Biochemist: How does a helical minibinder grip a surface where aromatic and aliphatic side chains lie among charges and exposed backbone? That is the problem posed by this site on an Lcl C-terminal domain-containing protein from Nitrospinota.

The target, possibly one domain of the protein, is: MEADLLWSKNDSRQELAKWLNWDEAKAYAKACNEQKYLGYSDWRLPAKSELRNLFKNSDAYRELFLNEPKKIKQVVSNYKGGGESSFWTCETRFDSYAWKSYFPSGKELCVDPQVSTTGTSIRLVRDL

The starting binder is: SAEARAREIRRLFRRLRRLRRMVRRLERRAKRAGRGTRRRLFARIFILQEAHSETVDELAEYA

This is the structural model for those sequences.
């Protein structure tokens, strides 16, 4: 059962002013837990399904992502143009490749965890 | 055959290594690029990422 979740207000790009690869994203989550980021120590990377639900929830969608409806519509229409934001997940294939999700299209790609940093950040989540 | 299967698996791994190098090169250029050039490089990176994901899917069929 997908229980209630708490999402971090800012993603890692907003906090660090840089993009991260997947290995760095895991290290970021660990560091946030050690520092009790926002008062919590149980942060984790989200699952693909959790990002799908976040992208569909209109209030959470507006709160965490761009409030620019026409820009979002344009990006969905032209997602191959590289204009989408993308977010790391906790999921892997073969323990060697990592899944990331694109917003707003919902596209999910399994990619190299060490070189897929451009435009990709991590939005931490914790179980309530 | 076992030999054909092994050759295909090796081909897929070589493709993944090549895609990694191509993405890494484009990412380095994108970090130094202005907005318009960066957008074009992101588009090419996305295409390579799709190819990487498809190649992982192909490899999984031999698992």
């Amino acid at each position: 059962m997908e229980a209630d979740l708490l999402w971090s207000k800012n993603d890692s790009r907003q906090e660090l002013a840089k993009w991260l690869n997947w290995d760095e994203a895991k290290a970021y989550a660990k560091a946030c837990n050690e520092q009790k980021y926002l008062g919590y120590s149980d942060w984790r990377l989200p699952a693909k399904s959790e990002l799908r639900n976040l992208f569909k929830n209109s209030d959470a969608y507006r709160e965490l992502f761009l409030n620019e409806p026409k820009k979002i519509k344009q990006v969905v229409s032209n997602y191959k143009g590289g204009g989408e934001s993308s977010f790391w997940t906790c999921e892997t294939r073969f323990d060697s490749y990592a899944w990331k999700s694109y917003f707003p299209s919902g596209k999910e790609l399994c990619v190299d965890p060490q070189v897929s940093t451009t435009g990709t950040s991590i939005r931490l989540v914790r179980d309530l | 055959s076992a030999e054909a299967r092994a050759r295909e698996i090796r081909r897929l791994f070589r493709r993944l290594r090549r895609l990694r190098r191509m993405v890494r090169r484009l990412e380095r250029r994108a970090k130094r690029a202005g907005r318009g050039t960066r957008r074009r490089l992101f588009a090419r990176i996305f295409i390579l990422q799709e190819a990487h994901s498809e190649t992982v899917d192909e490899l999984a069929e031999y698992a």

Structural biologist: Its second helix lies across the target's strands, while the first mainly meets a loop. Every structure and verdict here is computed, with no experiment behind it. Each mutant is compared with the baseline, the best design so far.

Biochemist: Take Q49E. The binder's Q49 touches the target's V111 and hydrogen-bonds to S116.

Structural biologist: It is predicted to be very harmful, leaving no reliable pose. Burying a new charge may be costly in this version of the binder, but there are no contacts to check.

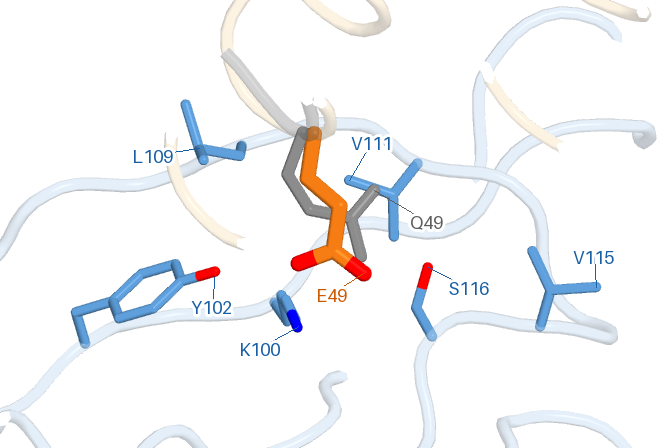
Q49E overlaid on the earlier pose near K100, V111 and S116, with the old side chain gray, the new orange and target residues blue. Only one of the repeated predictions is pictured each time, with dashes for its possible hydrogen bonds; the discussion ignores those that don't recur across predictions.

Biochemist: What about E27K, F46K and Q49L together? E27 hydrogen-bonds to the target's T117 and T118, F46 rests on its Y102, K107 and L109, and Q49 meets V111 and S116.

Structural biologist: The set is computed to be strongly unfavorable, with no dependable placement. Lysine cannot accept hydrogen bonds as glutamate does, and may repel the target's K107, but no single mutation can be blamed.

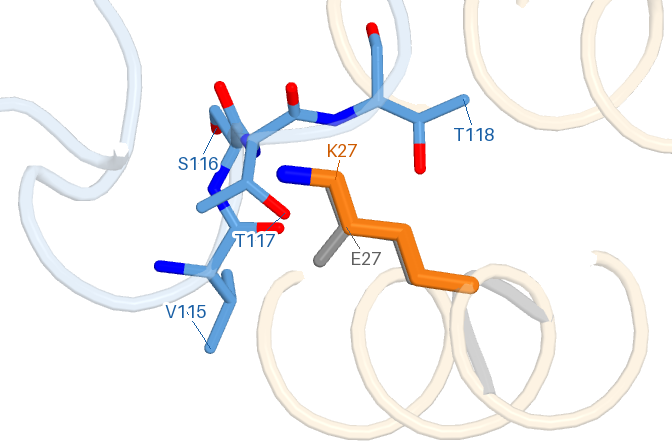
E27K overlaid on the earlier pose beside the target's V115 through T118.

Biochemist: And L16A, F46L and E50D? L16 touches the target's Y97, F46 covers its Y102 patch, and E50 forms a salt bridge with its K107.

Structural biologist: These are predicted to be very harmful, and the pose becomes uncertain. All three side chains shrink, so together they may fall short of their partners.

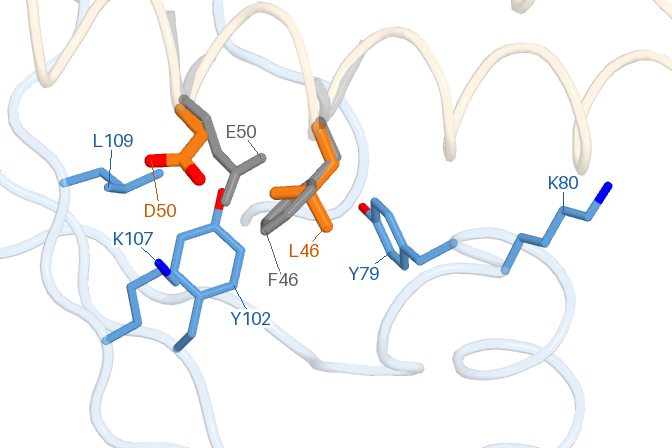
F46L and E50D near the target's Y102, K107 and L109.

Biochemist: H52, on the second helix, lies against the target's Y97 and V111 and hydrogen-bonds to its C110 backbone. What does H52F do?

Structural biologist: It is computed to be favorable and joins the baseline. F52 gives up the hydrogen bond, keeps Y97 and V111, and reaches D112. A nonpolar ring probably suits this largely hydrophobic spot better than imidazole.

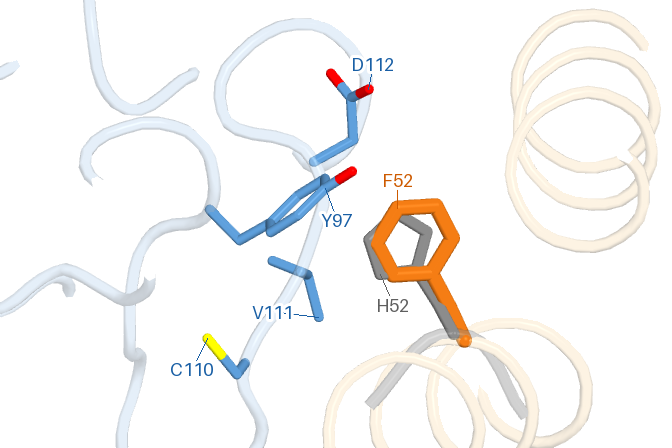
H52F among the target's Y97, C110, V111 and D112.

Biochemist: Now F42Q, V56I and D57E. F42 touches the target's T118, V56 sits against its R93, F94 and Y97, and D57 pairs with R93.

Structural biologist: The trio is predicted to be helpful, and all three carry forward. Q42 hydrogen-bonds to T118's side chain and backbone, I56 trades F94 for C110, and E57 keeps the salt bridge. The binder's R38 also gains the target's W19, though some first-helix contacts go. Better polar pairing at T118 is plausible, but the credit cannot be divided.

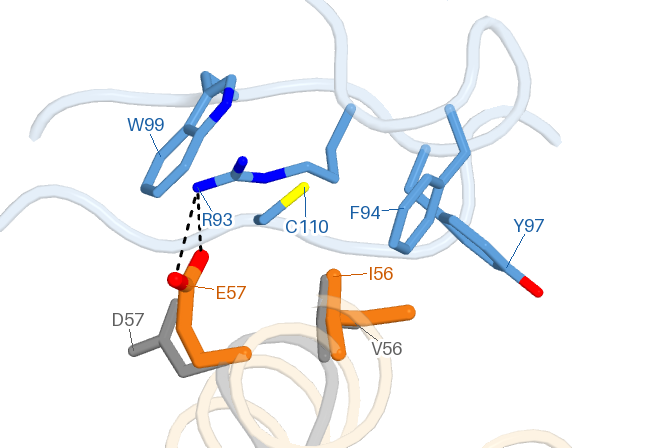
V56I and D57E beside the target's R93, F94, Y97 and C110.

Biochemist: Suppose we combine Q42D, Q49L and I56V. Q42 bonds to the target's T118, Q49 touches V111, and I56 contacts R93, Y97 and C110.

Structural biologist: That is computed to be unfavorable. L49 keeps V111 and V56 swaps C110 for F94, while D42 and the binder's E27 both lose hydrogen bonds to T118. Weaker anchoring on that loop may be the cost.

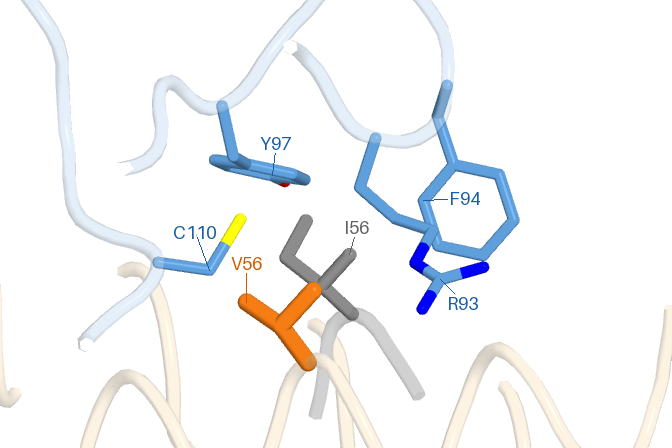
I56V near the target's R93, F94, Y97 and C110.

Biochemist: How about A30M, S53M and E57R? A30 touches the target's T118, S53 nestles against L109 and bonds to C110's backbone, and E57 pairs with R93.

Structural biologist: They are predicted to be very harmful; no convincing complex emerges. Methionines could crowd places where small residues fit, and arginine would face the target's R93. Any of these could be responsible.

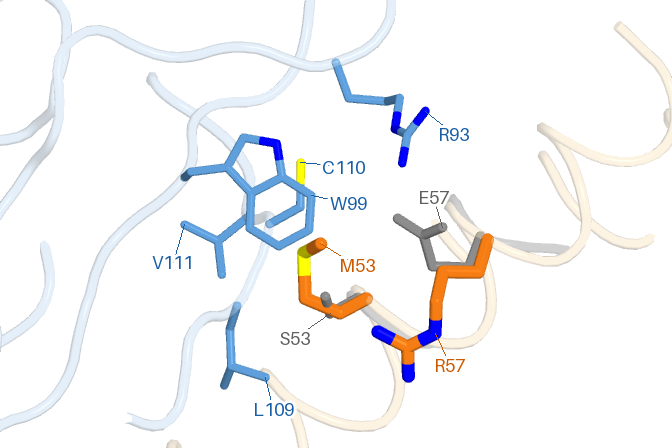
S53M and E57R overlaid on the earlier pose near the target's R93, L109 and C110.

Biochemist: F13, on the first helix, only grazes the target's Y97. What of F13M?

Structural biologist: It is predicted to be harmless, and the baseline stands. Methionine is just as peripheral, so this position probably contributes little.

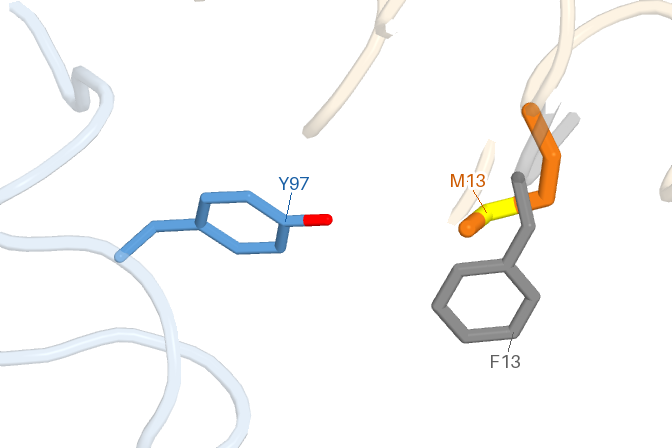
F13M near the target's Y97.

Biochemist: And I56V alone, where isoleucine meets the target's R93, Y97 and C110?

Structural biologist: The effect is computed to be neutral, so I56 stays. Valine exchanges C110 for F94, and either branched residue seems to fit. That suggests the earlier gain came from F42Q or D57E, and the later loss from Q42D or Q49L.

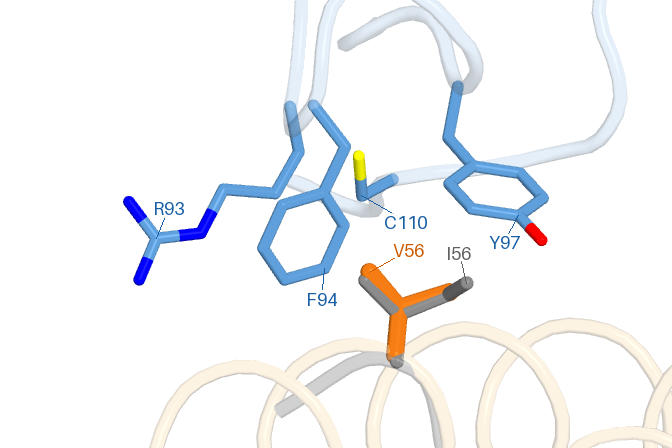
I56V against the target's R93, F94, Y97 and C110.

Biochemist: E50 touches the target's L109 and forms a salt bridge with its K107. How does E50S fare?

Structural biologist: It too is predicted to be harmless, though it is not kept. Serine loses the bridge and hardly reaches L109. Perhaps the ion pair only just repays the cost of shedding water.

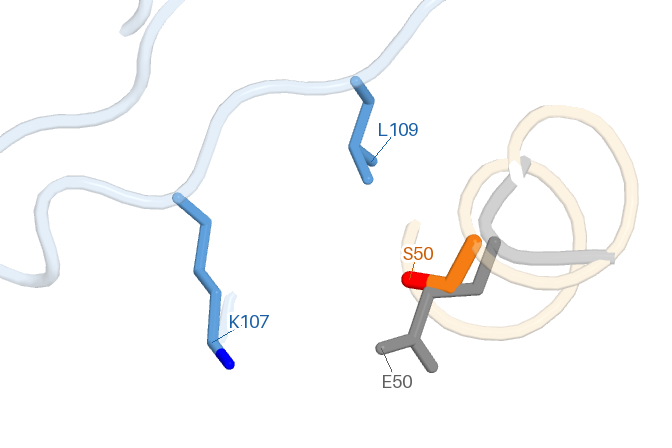
E50S beside the target's K107 and L109.

Biochemist: Consider R38Y, F46T and I56R. R38 leans on the target's W19, F46 on G82, Y102, K107 and L109, and I56 on R93, Y97 and C110.

Structural biologist: This mutant is computed to be strongly unfavorable and has no trustworthy pose. Threonine offers much less surface than phenylalanine, and R56 would bring a positive charge beside the target's R93, but their effects are entangled.

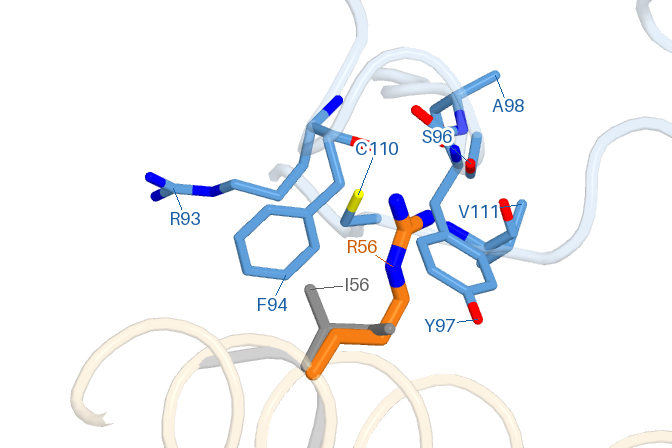
I56R overlaid on the earlier pose near the target's R93, F94 and Y97.

Biochemist: In this baseline, Q49 just touches the target's V111. What about Q49W?

Structural biologist: It is predicted to be harmless, and glutamine stays. Tryptophan keeps V111 and extends to D112 and V115. There appears to be room, but extra contact alone brings no gain.

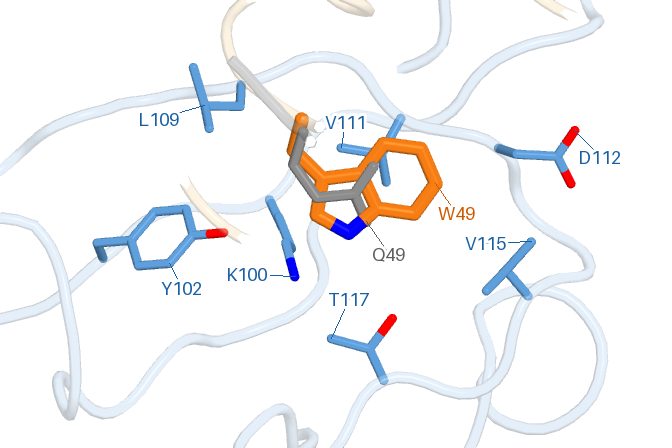
Q49W among the target's V111, D112 and V115.

Biochemist: And Q49E on the present baseline, replacing that same glutamine against V111?

Structural biologist: Here it is computed to be favorable, and it is adopted. E49 keeps V111, forms a salt bridge with the target's K100, and hydrogen-bonds to Y102 and S116. The same mutation was predicted to be very harmful in the starting binder. The intervening changes at 42, 52, 56 and 57 may hold the helix where the carboxylate can find its partners.

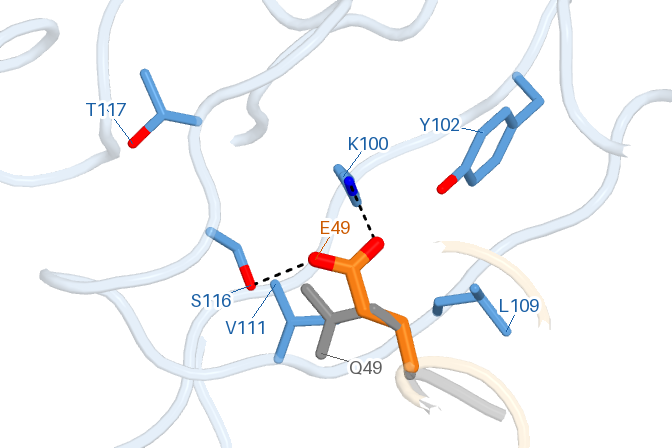
Q49E near the target's K100, Y102, V111 and S116.

Biochemist: What does I56E do, given that I56 lies against the target's R93, Y97 and C110?

Structural biologist: It is predicted to be very harmful, with the binder no longer reliably placed. Despite the nearby arginine, this spot seems to need nonpolar packing.

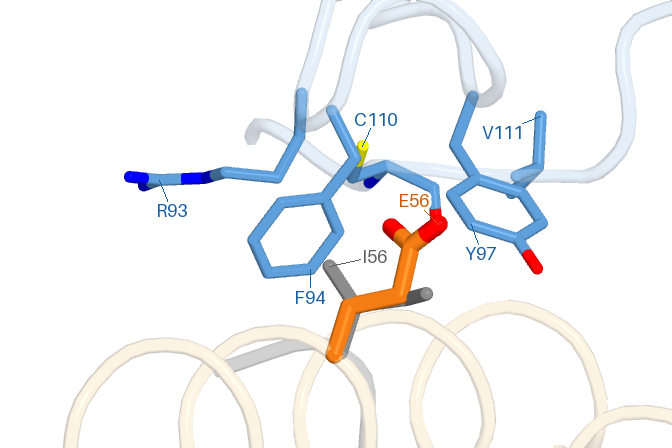
I56E overlaid on the earlier pose near the target's R93, Y97 and C110.

Biochemist: F52 contacts the target's Y97, V111 and D112. And F52W?

Structural biologist: That is computed to be unfavorable. Tryptophan keeps the same partners, so the contacts don't explain the decline. The larger ring may fit less comfortably.

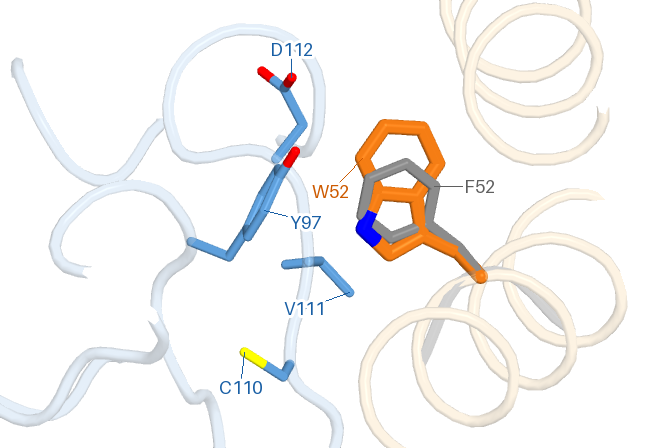
F52W among the target's Y97, V111 and D112.

Biochemist: How about I56W, again replacing the isoleucine against the target's R93, Y97 and C110?

Structural biologist: It is predicted to be very harmful. W56 trades C110 for F94, and elsewhere the binder's R20, E49 and F52 lose their links to Q114, Y102 and D112, respectively. Valine makes the same trade without penalty, so bulk probably pushes the binder out of position.

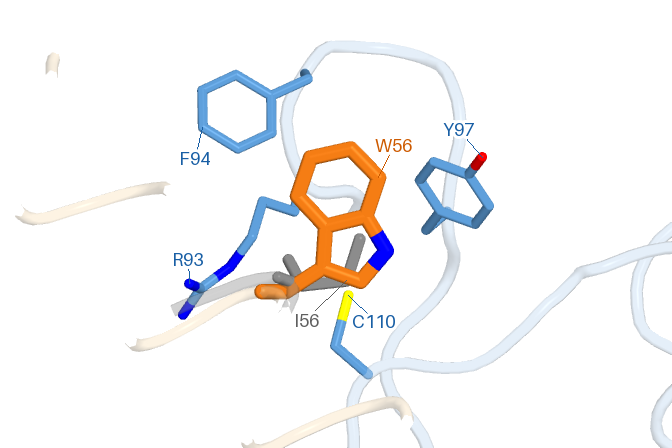
I56W beside the target's R93, F94, Y97 and C110.

Biochemist: Take R24Y, A43Q and E49I. R24 touches the target's V115, A43 touches G81, and E49 bonds to K100, Y102 and S116.

Structural biologist: The combination is computed to be strongly unfavorable. The pose shifts, although Y24 and Q43 keep their predecessors' partners. I49 makes only nonpolar contact, with L109 and V111. Losing the polar network is a likely cause, though not an isolated one.

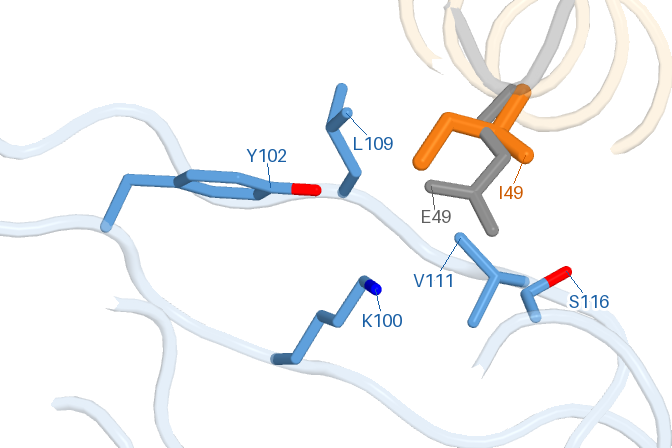
E49I near the target's K100, Y102, L109 and V111.

Biochemist: L16 now scarcely reaches the target's Y97. What about L16H?

Structural biologist: It is predicted to be harmful. Histidine touches Y97 and hydrogen-bonds to it, and the binder's A60 gains F94. However, R20, I56 and L59 lose contacts with the target's Q114, R93 and F94, respectively. The new bond may come at the expense of the wider fit.

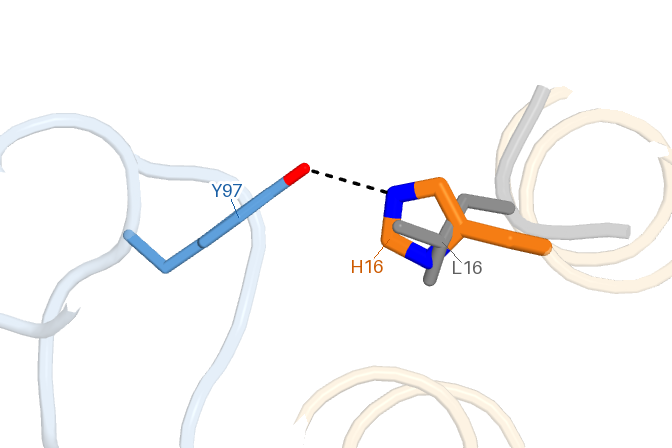
L16H beside the target's Y97.

Biochemist: Which design comes out best overall?

Structural biologist: The one carrying F42Q, Q49E, H52F, V56I and D57E. Its modelled interface is confident and far better than the starting one.

Its sequence is: SAEARAREIRRLFRRLRRLRRMVRRLERRAKRAGRGTRRRLQARIFILEEAFSETIEELAEYA

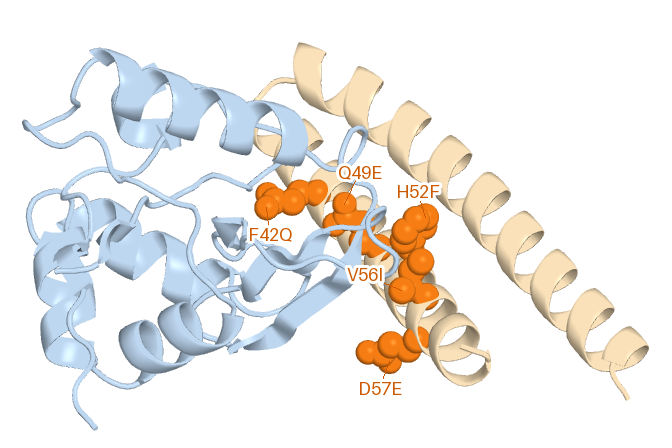
The final complex, with the target pale blue, the binder pale orange and side chains that differ from the start as orange spheres.

Biochemist: So what does this target want from a binder?

Structural biologist: The predictions favor phenylalanine at 52 against the target's Y97 and V111, and isoleucine or valine at 56. With the surrounding helix suitably tuned, they favor glutamate at 49, facing K100, Y102 and S116.

The modelled interface also uses F46 on the target's Y102 and L109, a small S53 at C110's backbone, R20 paired with D112, and polar E27 and Q42 around T118. R20 is never varied and the others change only in groups, so their individual worth is less certain. Positions 13 and 50 look tolerant.

The predictions argue against tryptophan at 52, glutamate or tryptophan at 56, and histidine at 16, where an added hydrogen bond comes with lost contacts elsewhere.